Designing a nanobody against a Thermoanaerobacter transcriptional antiterminator

The target is a transcriptional antiterminator from Thermoanaerobacter, possibly just one domain of the protein.

Target sequence: MYRVIKVLNNNVCMAKDDKNVECIVVGKGIGFGKRPGDIIEEDKLEKIFYVQEDVNKIKFSELMEKIRGDVIGIAEEIIAMAERIKSKKLNEHIHIALADHIAFAIERINMGIEIKTLLI

Starting binder, a 113-residue nanobody: DVQLQASGGGSVQAGGSLRLSCVASQNLSDYAQVGWYRQVPGSQRERVALIRGDYISYAGSVEGRFTISRDNAKNSIYLQMNNLKPEDSAVYYCRALQYYSYWGQGTQVTVSS

Predicted complex (target, then binder):
Amino acid sequence: MYRVIKVLNNNVCMAKDDKNVECIVVGKGIGFGKRPGDIIEEDKLEKIFYVQEDVNKIKFSELMEKIRGDVIGIAEEIIAMAERIKSKKLNEHIHIALADHIAFAIERINMGIEIKTLLI
Amino acid sequence: DVQLQASGGGSVQAGGSLRLSCVASQNLSDYAQVGWYRQVPGSQRERVALIRGDYISYAGSVEGRFTISRDNAKNSIYLQMNNLKPEDSAVYYCRALQYYSYWGQGTQVTVSS
Repeated sequence: MYRVIKVLNNNVCMAKDDKNVECIVVGKGIGFGKRPGDIIEEDKLEKIFYVQEDVNKIKFSELMEKIRGDVIGIAEEIIAMAERIKSKKLNEHIHIALADHIAFAIERINMGIEIKTLLI
Repeated sequence: DVQLQASGGGSVQAGGSLRLSCVASQNLSDYAQVGWYRQVPGSQRERVALIRGDYISYAGSVEGRFTISRDNAKNSIYLQMNNLKPEDSAVYYCRALQYYSYWGQGTQVTVSS
């Protein structure tokens, strides 16, 4: 049984398993209509990630405070898709690095839009 | 993609035993989450047992009666079911969660009183 800690987007949640271990659950619609404390529908579970190294758990927790949940959710969906396509586990750091990269890229795009608006 | 073939279901009297087997088409990592689920008509599929690395978990209703195991050399997952009860009657599905979630076709278990 997986209990929701935080809904990141419609397809991604932070959850705890039966041993109270934090994990990232990914699946189509797995977060839709869910709230913290709700139970994950296991039939919708397509991928689960466990962050094993303590240093990465701390970095990911800090990431959750700085970056929007939906951005983190997009990163996790990309990681899940990449692991499925490659049939290979990616380095655990990707959970931090990709979310940071996406958030930075979005910030740059928004600044570019503002510059265009001022020039018109 | 991983294909899973479940077998070993059948009919048995209450108190009897069955052993379910599930063969994966590819090697599964030691840290892949593998398990057995069951479903009765009109209900959601429920988890029976799972293995992830050294972690093993059972549903409370089967603990002490069922034993999950895996043999990585044979790409196989097993469920030994002892002291079967009529409420254990269901379709049993194996599942592998590695790079994606894969389900077996299911095997029927029927326990007569």

The site includes the target's Tyr2, its Asp17 to Lys19 stretch, an acidic helical turn at Glu42 and Asp43, a strand from Glu46 to Ile48, and nearby Tyr50. Beside these lie a helix bearing Ala80, Glu83 and Arg84 and a loop bearing Lys89. Numbering is sequential along each chain, with no antibody scheme applied.

All complexes here are computer models, and the binding outcomes are predicted from them, not measured. Each mutant is made from the incumbent, the best design so far, and compared with it.

Q: What happens with R52K/Q98K, in CDR2 and CDR3?

A: Predicted affinity decreases sharply, and the model cannot place the mutant reliably. The binder's Arg52 had formed a salt bridge with target Asp17 and a hydrogen bond to Tyr50, while its Gln98 bonded through the backbone to target Lys47. Lysine offers fewer hydrogen-bond donors than arginine, and at 98 it adds positive charge near Lys47. Either change could be responsible.

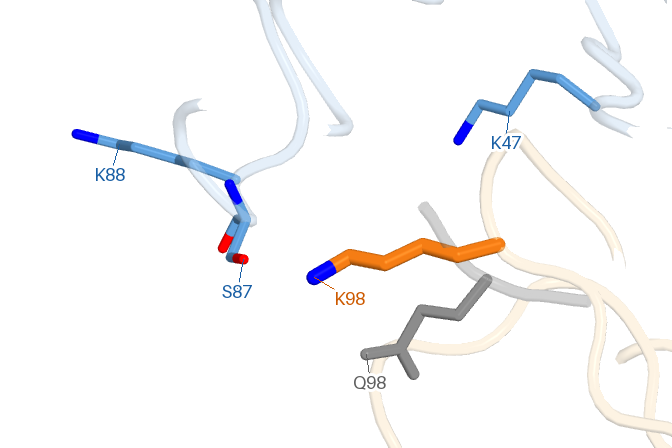
Q98K beside target Lys47, Ser87 and Lys88, with the old side chain gray, the new one orange and target residues blue. The close-ups each come from a single predicted structure, whose polar contacts are dashed; the description keeps to bonds found in a majority of the models.

Q: How does Y99E, in CDR3, fare?

A: It is predicted to be very damaging, with no dependable binding geometry. The binder's Tyr99 had rested against target Glu83, Ser87, Lys88 and Lys89. Glutamate might seem suited to those lysines, but it gives up the ring's broad surface and may be repelled by Glu83.

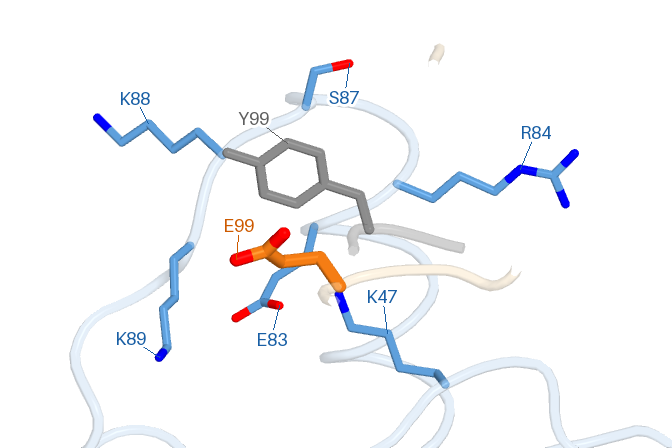
Y99E with target Lys47, Glu83, Arg84 and Ser87 to Lys89.

Q: What does S57L do in CDR2?

A: It is predicted to be tolerated, leaving binding about the same. Ser57 only grazed target Asp18, whereas leucine sits against it. Meanwhile, binder Leu97 loses touch with target Glu46, and binder Tyr99 with Glu83, so gains and losses may cancel. The starting design remains the incumbent.

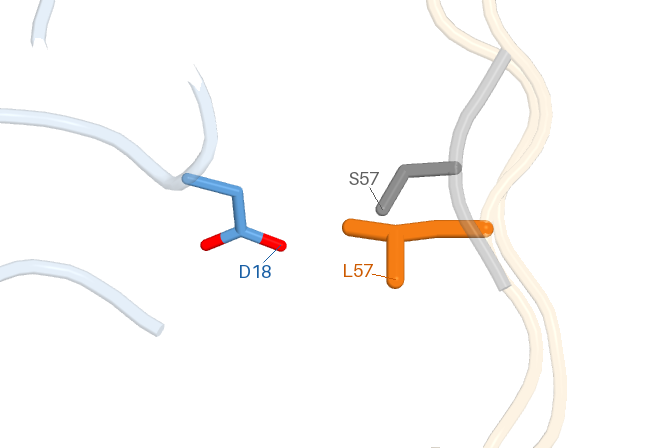
S57L next to target Asp18.

Q: What about S57Y/R95Y, in CDR2 and CDR3?

A: The pair is predicted to diminish binding greatly, and the complex becomes uncertain. The binder's Arg95 had donated hydrogen bonds to the backbone of target Glu42 and Leu45, an arrangement tyrosine is unlikely to reproduce. A ring at 57 could also crowd target Asp18, so the cause stays open.

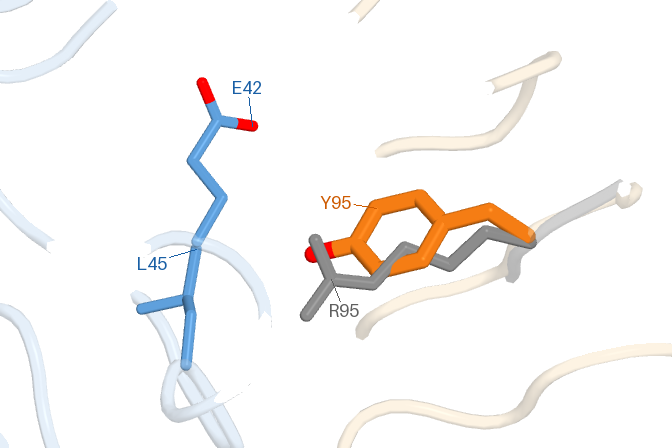
R95Y with target Glu42 and Leu45.

Q: What comes of Y100W, in CDR3?

A: Predicted affinity increases, and this mutant becomes the incumbent. Tyr100 lay against target Glu46 and Arg84. Tryptophan keeps both and also reaches Ala80, although binder Leu97 loses contact with Glu46. The larger ring probably covers more of the helix face, where alanine's small side chain leaves room.

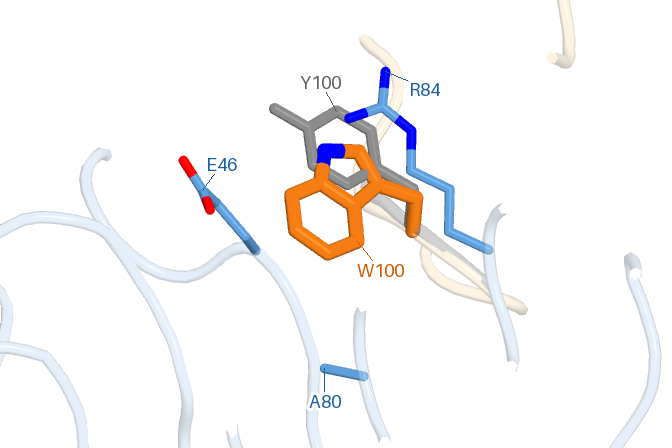
Y100W among target Glu46, Ala80 and Arg84.

Q: How does Y99E behave with Trp100 next door?

A: The predicted effect is strongly negative, and no trustworthy complex emerges. In the incumbent, Tyr99 leans on target Ser87, Lys88 and Lys89. The neighboring tryptophan does not appear to make up for removing that ring.

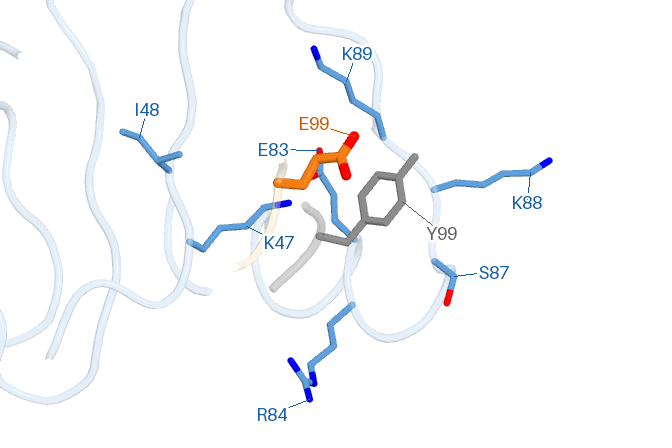
Y99E with target Lys47, Ile48, Glu83 and Ser87 to Lys89.

Q: What is the effect of Q33R, in CDR1?

A: The mutant is far less likely to bind, by the model, which finds no convincing placement. The binder's Gln33 had made a hydrogen bond to target Tyr2. Arginine can donate such bonds too, but it is longer and charged, and may not fit the same space.

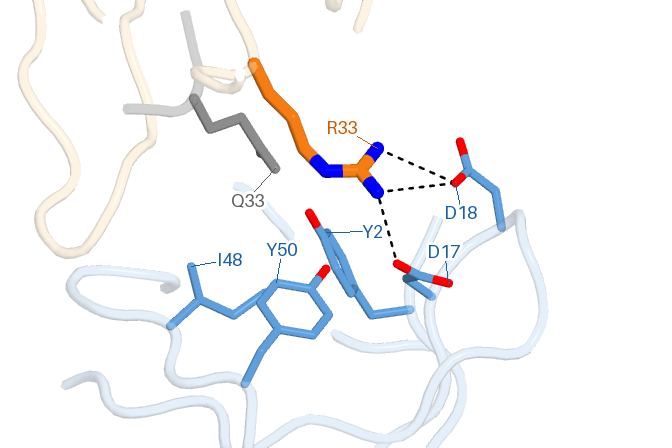
Q33R near target Tyr2, Asp17, Ile48 and Tyr50.

Q: And R52L, in CDR2?

A: It is predicted to diminish binding. Arginine's salt bridge to target Asp17 and hydrogen bond to Tyr50 disappear, and leucine merely brushes Tyr50. Binder Tyr99 gains a backbone hydrogen bond to target Lys47, apparently too little to compensate. This patch seems to need a side chain with a polar tip.

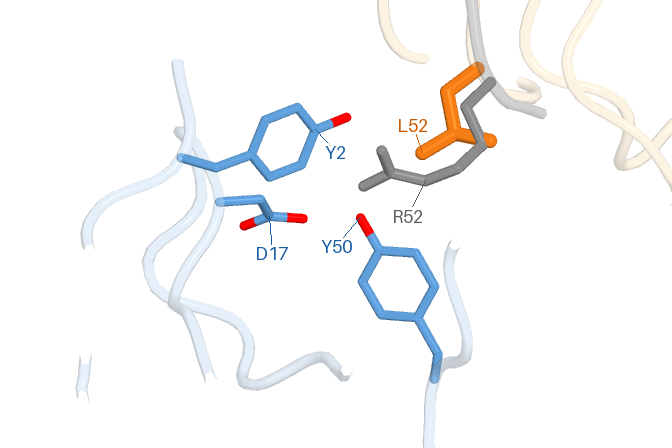
R52L with target Tyr2, Asp17 and Tyr50.

Q: Where does S57A/Y99E lead?

A: Predicted affinity decreases steeply, leaving the binder's position unresolved. In this incumbent Ser57 hydrogen-bonds to target Asp18, which alanine's side chain cannot do, and Tyr99 again gives up its contacts with target Ser87 to Lys89. Y99E alone was already very damaging in this background, so little can be concluded about alanine.

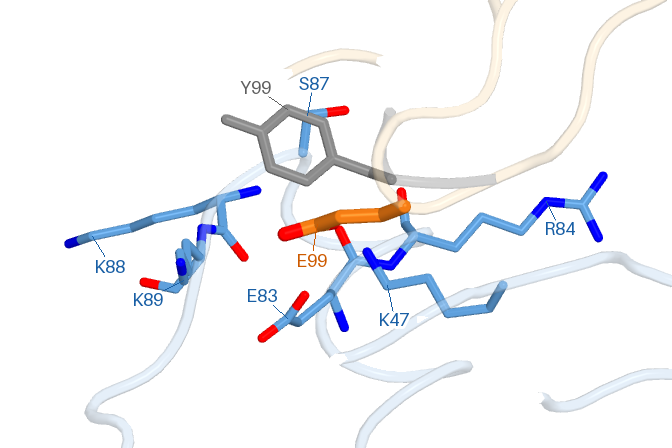
Y99E beside target Lys47, Glu83, Arg84 and Ser87 to Lys89.

Q: What follows from Y55R, in CDR2?

A: The change is predicted to be highly damaging, with no reliable docking. The binder's Tyr55 had hydrogen-bonded to target Asp18 and lain against Lys19. Arginine could in principle pair with the aspartate, but it removes the ring and brings positive charge near the lysine, which may explain the loss.

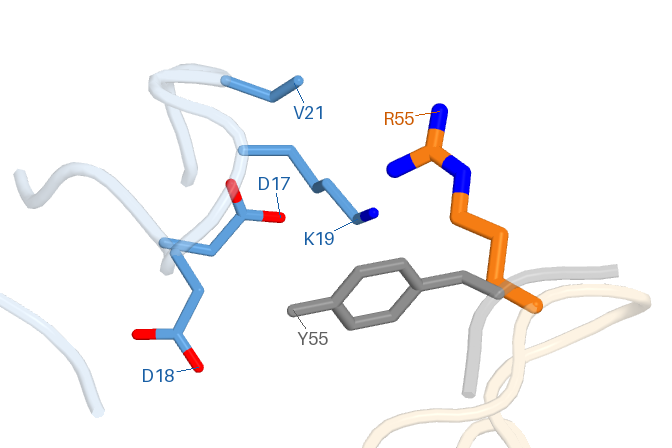
Y55R with target Asp17, Asp18, Lys19 and Val21.

Q: How does R52Y/Y99E turn out?

A: The pair is predicted to boost binding, and both changes enter the incumbent. Tyr52 replaces arginine's salt bridge with a hydrogen bond to target Asp17 and keeps one to Tyr50. It also nestles against Asp17 and Lys19, with a backbone hydrogen bond to the latter. Glu99 leaves the old tyrosine's contacts and forms a backbone-to-backbone hydrogen bond with target Ile48.

The surroundings adjust as well. Binder Gln33 gains a bond to target Tyr50, and binder Leu50 and Tyr55 settle against Asp18. Binder Arg95, Gln98 and Trp100 lose their links to target Leu45, Lys47 and Glu46, respectively. Because Y99E alone was damaging, its effect evidently depends on position 52, perhaps through a shift in how the nanobody sits. R52Y is not tested alone, so the gain belongs to the pair.

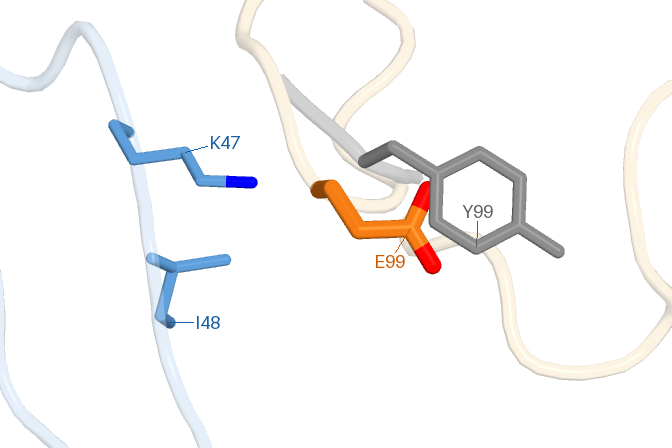
Y99E with target Lys47 and Ile48.

Q: What does Q33I, in CDR1, bring?

A: The predicted effect is severely negative, and the model settles on no credible complex. The binder's Gln33 now hydrogen-bonds to target Tyr2 and Tyr50, which isoleucine's side chain cannot do. Taken with Q33R, this suggests that both glutamine's polarity and its size matter.

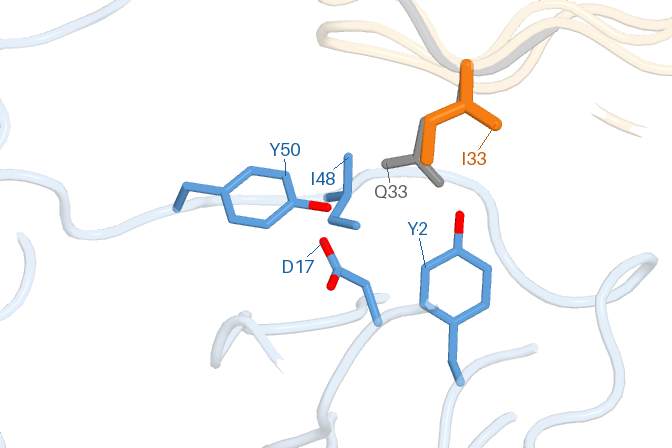
Q33I near target Tyr2, Asp17, Ile48 and Tyr50.

Q: What happens with Y52M?

A: The mutant is less likely to bind, by the model. Methionine still touches target Lys19 but loses tyrosine's hydrogen bonds, including those to Asp17 and Tyr50. Binder Leu50 parts from target Asp18, and binder Glu99 from Ile48. Binder Tyr31, Ser57 and Arg95 gain contacts with target Lys89, Asp18 and Leu45, respectively, without recovering the loss. As with leucine, nonpolar bulk seems insufficient here.

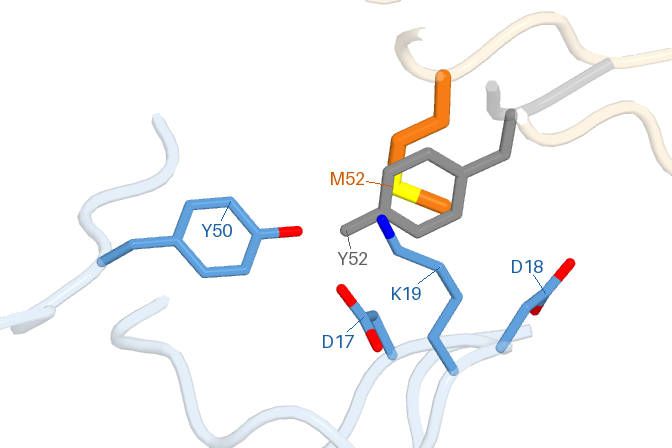
Y52M with target Asp17, Asp18, Lys19 and Tyr50.

Q: How does D54P/S101A, in CDR2 and CDR3, fare?

A: Predicted affinity decreases greatly, with the binding geometry left in doubt. The binder's Asp54 only skimmed target Lys19, but proline could distort its loop. Binder Ser101 had bonded to the backbone of target Leu45 and Glu46. Alanine could keep the backbone pairing with Glu46 but lacks the hydroxyl that reaches Leu45. The two effects cannot be separated.

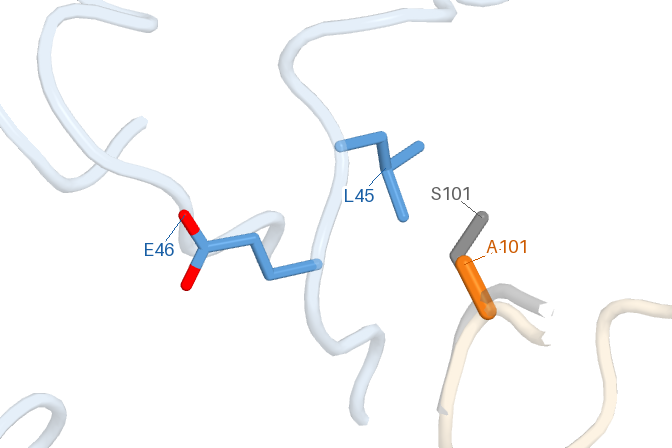
S101A beside target Leu45 and Glu46.

Q: What does Y31N do in CDR1?

A: It is predicted to be advantageous, and the mutant becomes the incumbent. Neither tyrosine nor asparagine at 31 makes a lasting contact with the target, though binder Glu99 now rests against target Lys89. The effect may be indirect, and the contacts do not fully explain it.

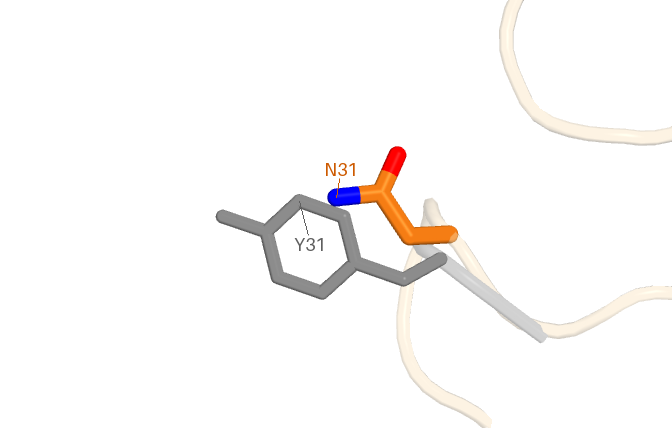
Y31N, with no target residue near enough to be drawn.

Q: What about Y52S?

A: It is predicted to diminish binding drastically, and the model has no firm placement for the mutant. Serine retains a hydroxyl but is probably too short to reach target Asp17 and Tyr50 as the binder's Tyr52 did. It also lacks a ring to lay against Lys19.

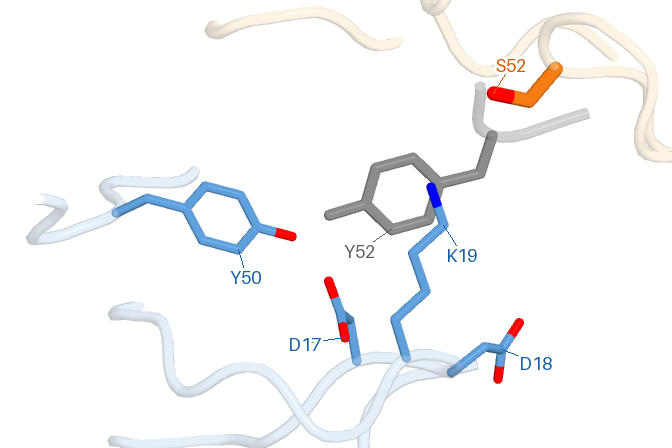
Y52S with target Asp17, Asp18, Lys19 and Tyr50.

Q: What comes of G53D/L97K, in CDR2 and CDR3?

A: The pair is predicted to be very damaging, yielding no dependable complex. The binder's Leu97 had sat against target Leu45 and Ile48, a hydrophobic patch where a charge would be costly to bury. Binder Gly53 made only slight contact with target Lys19, but aspartate could restrict its loop. Either might account for the result.

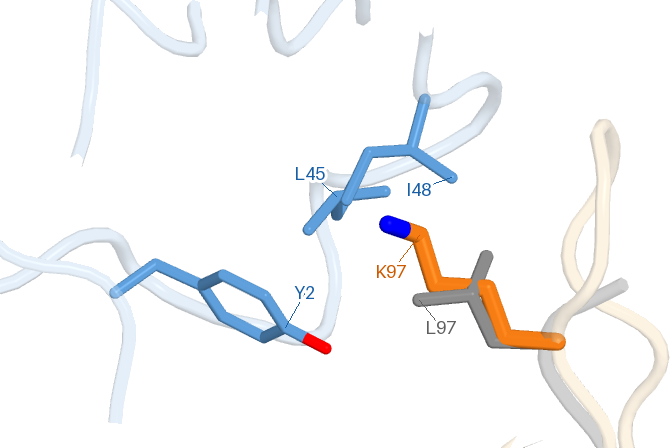
L97K with target Tyr2, Leu45 and Ile48.

The best design overall carries Y31N/R52Y/Y99E/Y100W. Its predicted binding is far better than that of the start, and its interface is modeled with confidence.

Final sequence: DVQLQASGGGSVQAGGSLRLSCVASQNLSDNAQVGWYRQVPGSQRERVALIYGDYISYAGSVEGRFTISRDNAKNSIYLQMNNLKPEDSAVYYCRALQEWSYWGQGTQVTVSS

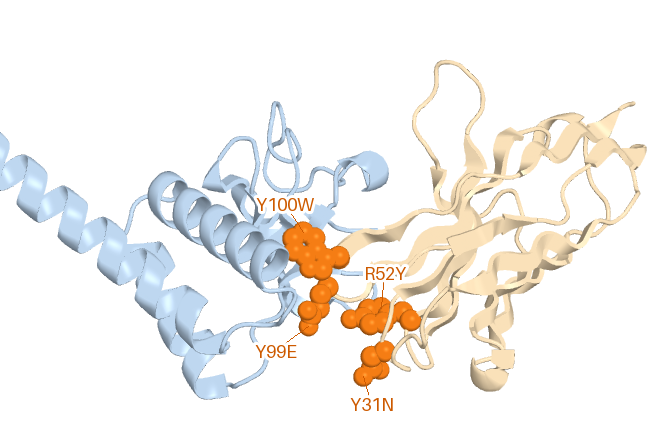
The whole final complex, with the target pale blue, the binder pale orange and side chains that differ from the start as orange spheres.

For this target, the predictions favor aromatic side chains at three binder positions. Tyr52 supplies both a ring and a polar tip for target Asp17, Lys19 and Tyr50. Tyr55 covers Asp18 and Lys19, and Trp100 ends up against Lys47, Ala80, Glu83 and Arg84. They also favor glutamine at 33, bonding to the target's Tyr2 and Tyr50, and asparagine over tyrosine at 31, away from direct contact.

Glutamate at 99 is favored only alongside Tyr52. In the final model it pairs with the backbone of target Ile48 and forms salt bridges with Lys47 and Lys89, despite the nearby like charge of Glu83.

The modeled interface also keeps binder Leu97 on hydrophobic Leu45 and Ile48, binder Ser101 on the backbone of Leu45 and Glu46, and binder Arg45, Arg47 and Arg95 facing the target's acidic Asp18, Glu42 and Asp43. None of these binder residues is changed alone, so their individual importance is inferred.

The predictions argue against leucine, methionine or serine at 52, arginine or isoleucine at 33, arginine at 55, and glutamate at 99 while 52 is still arginine. Here they favor a fitting shape and well-placed hydrogen bonds over simply adding charge near an opposite one.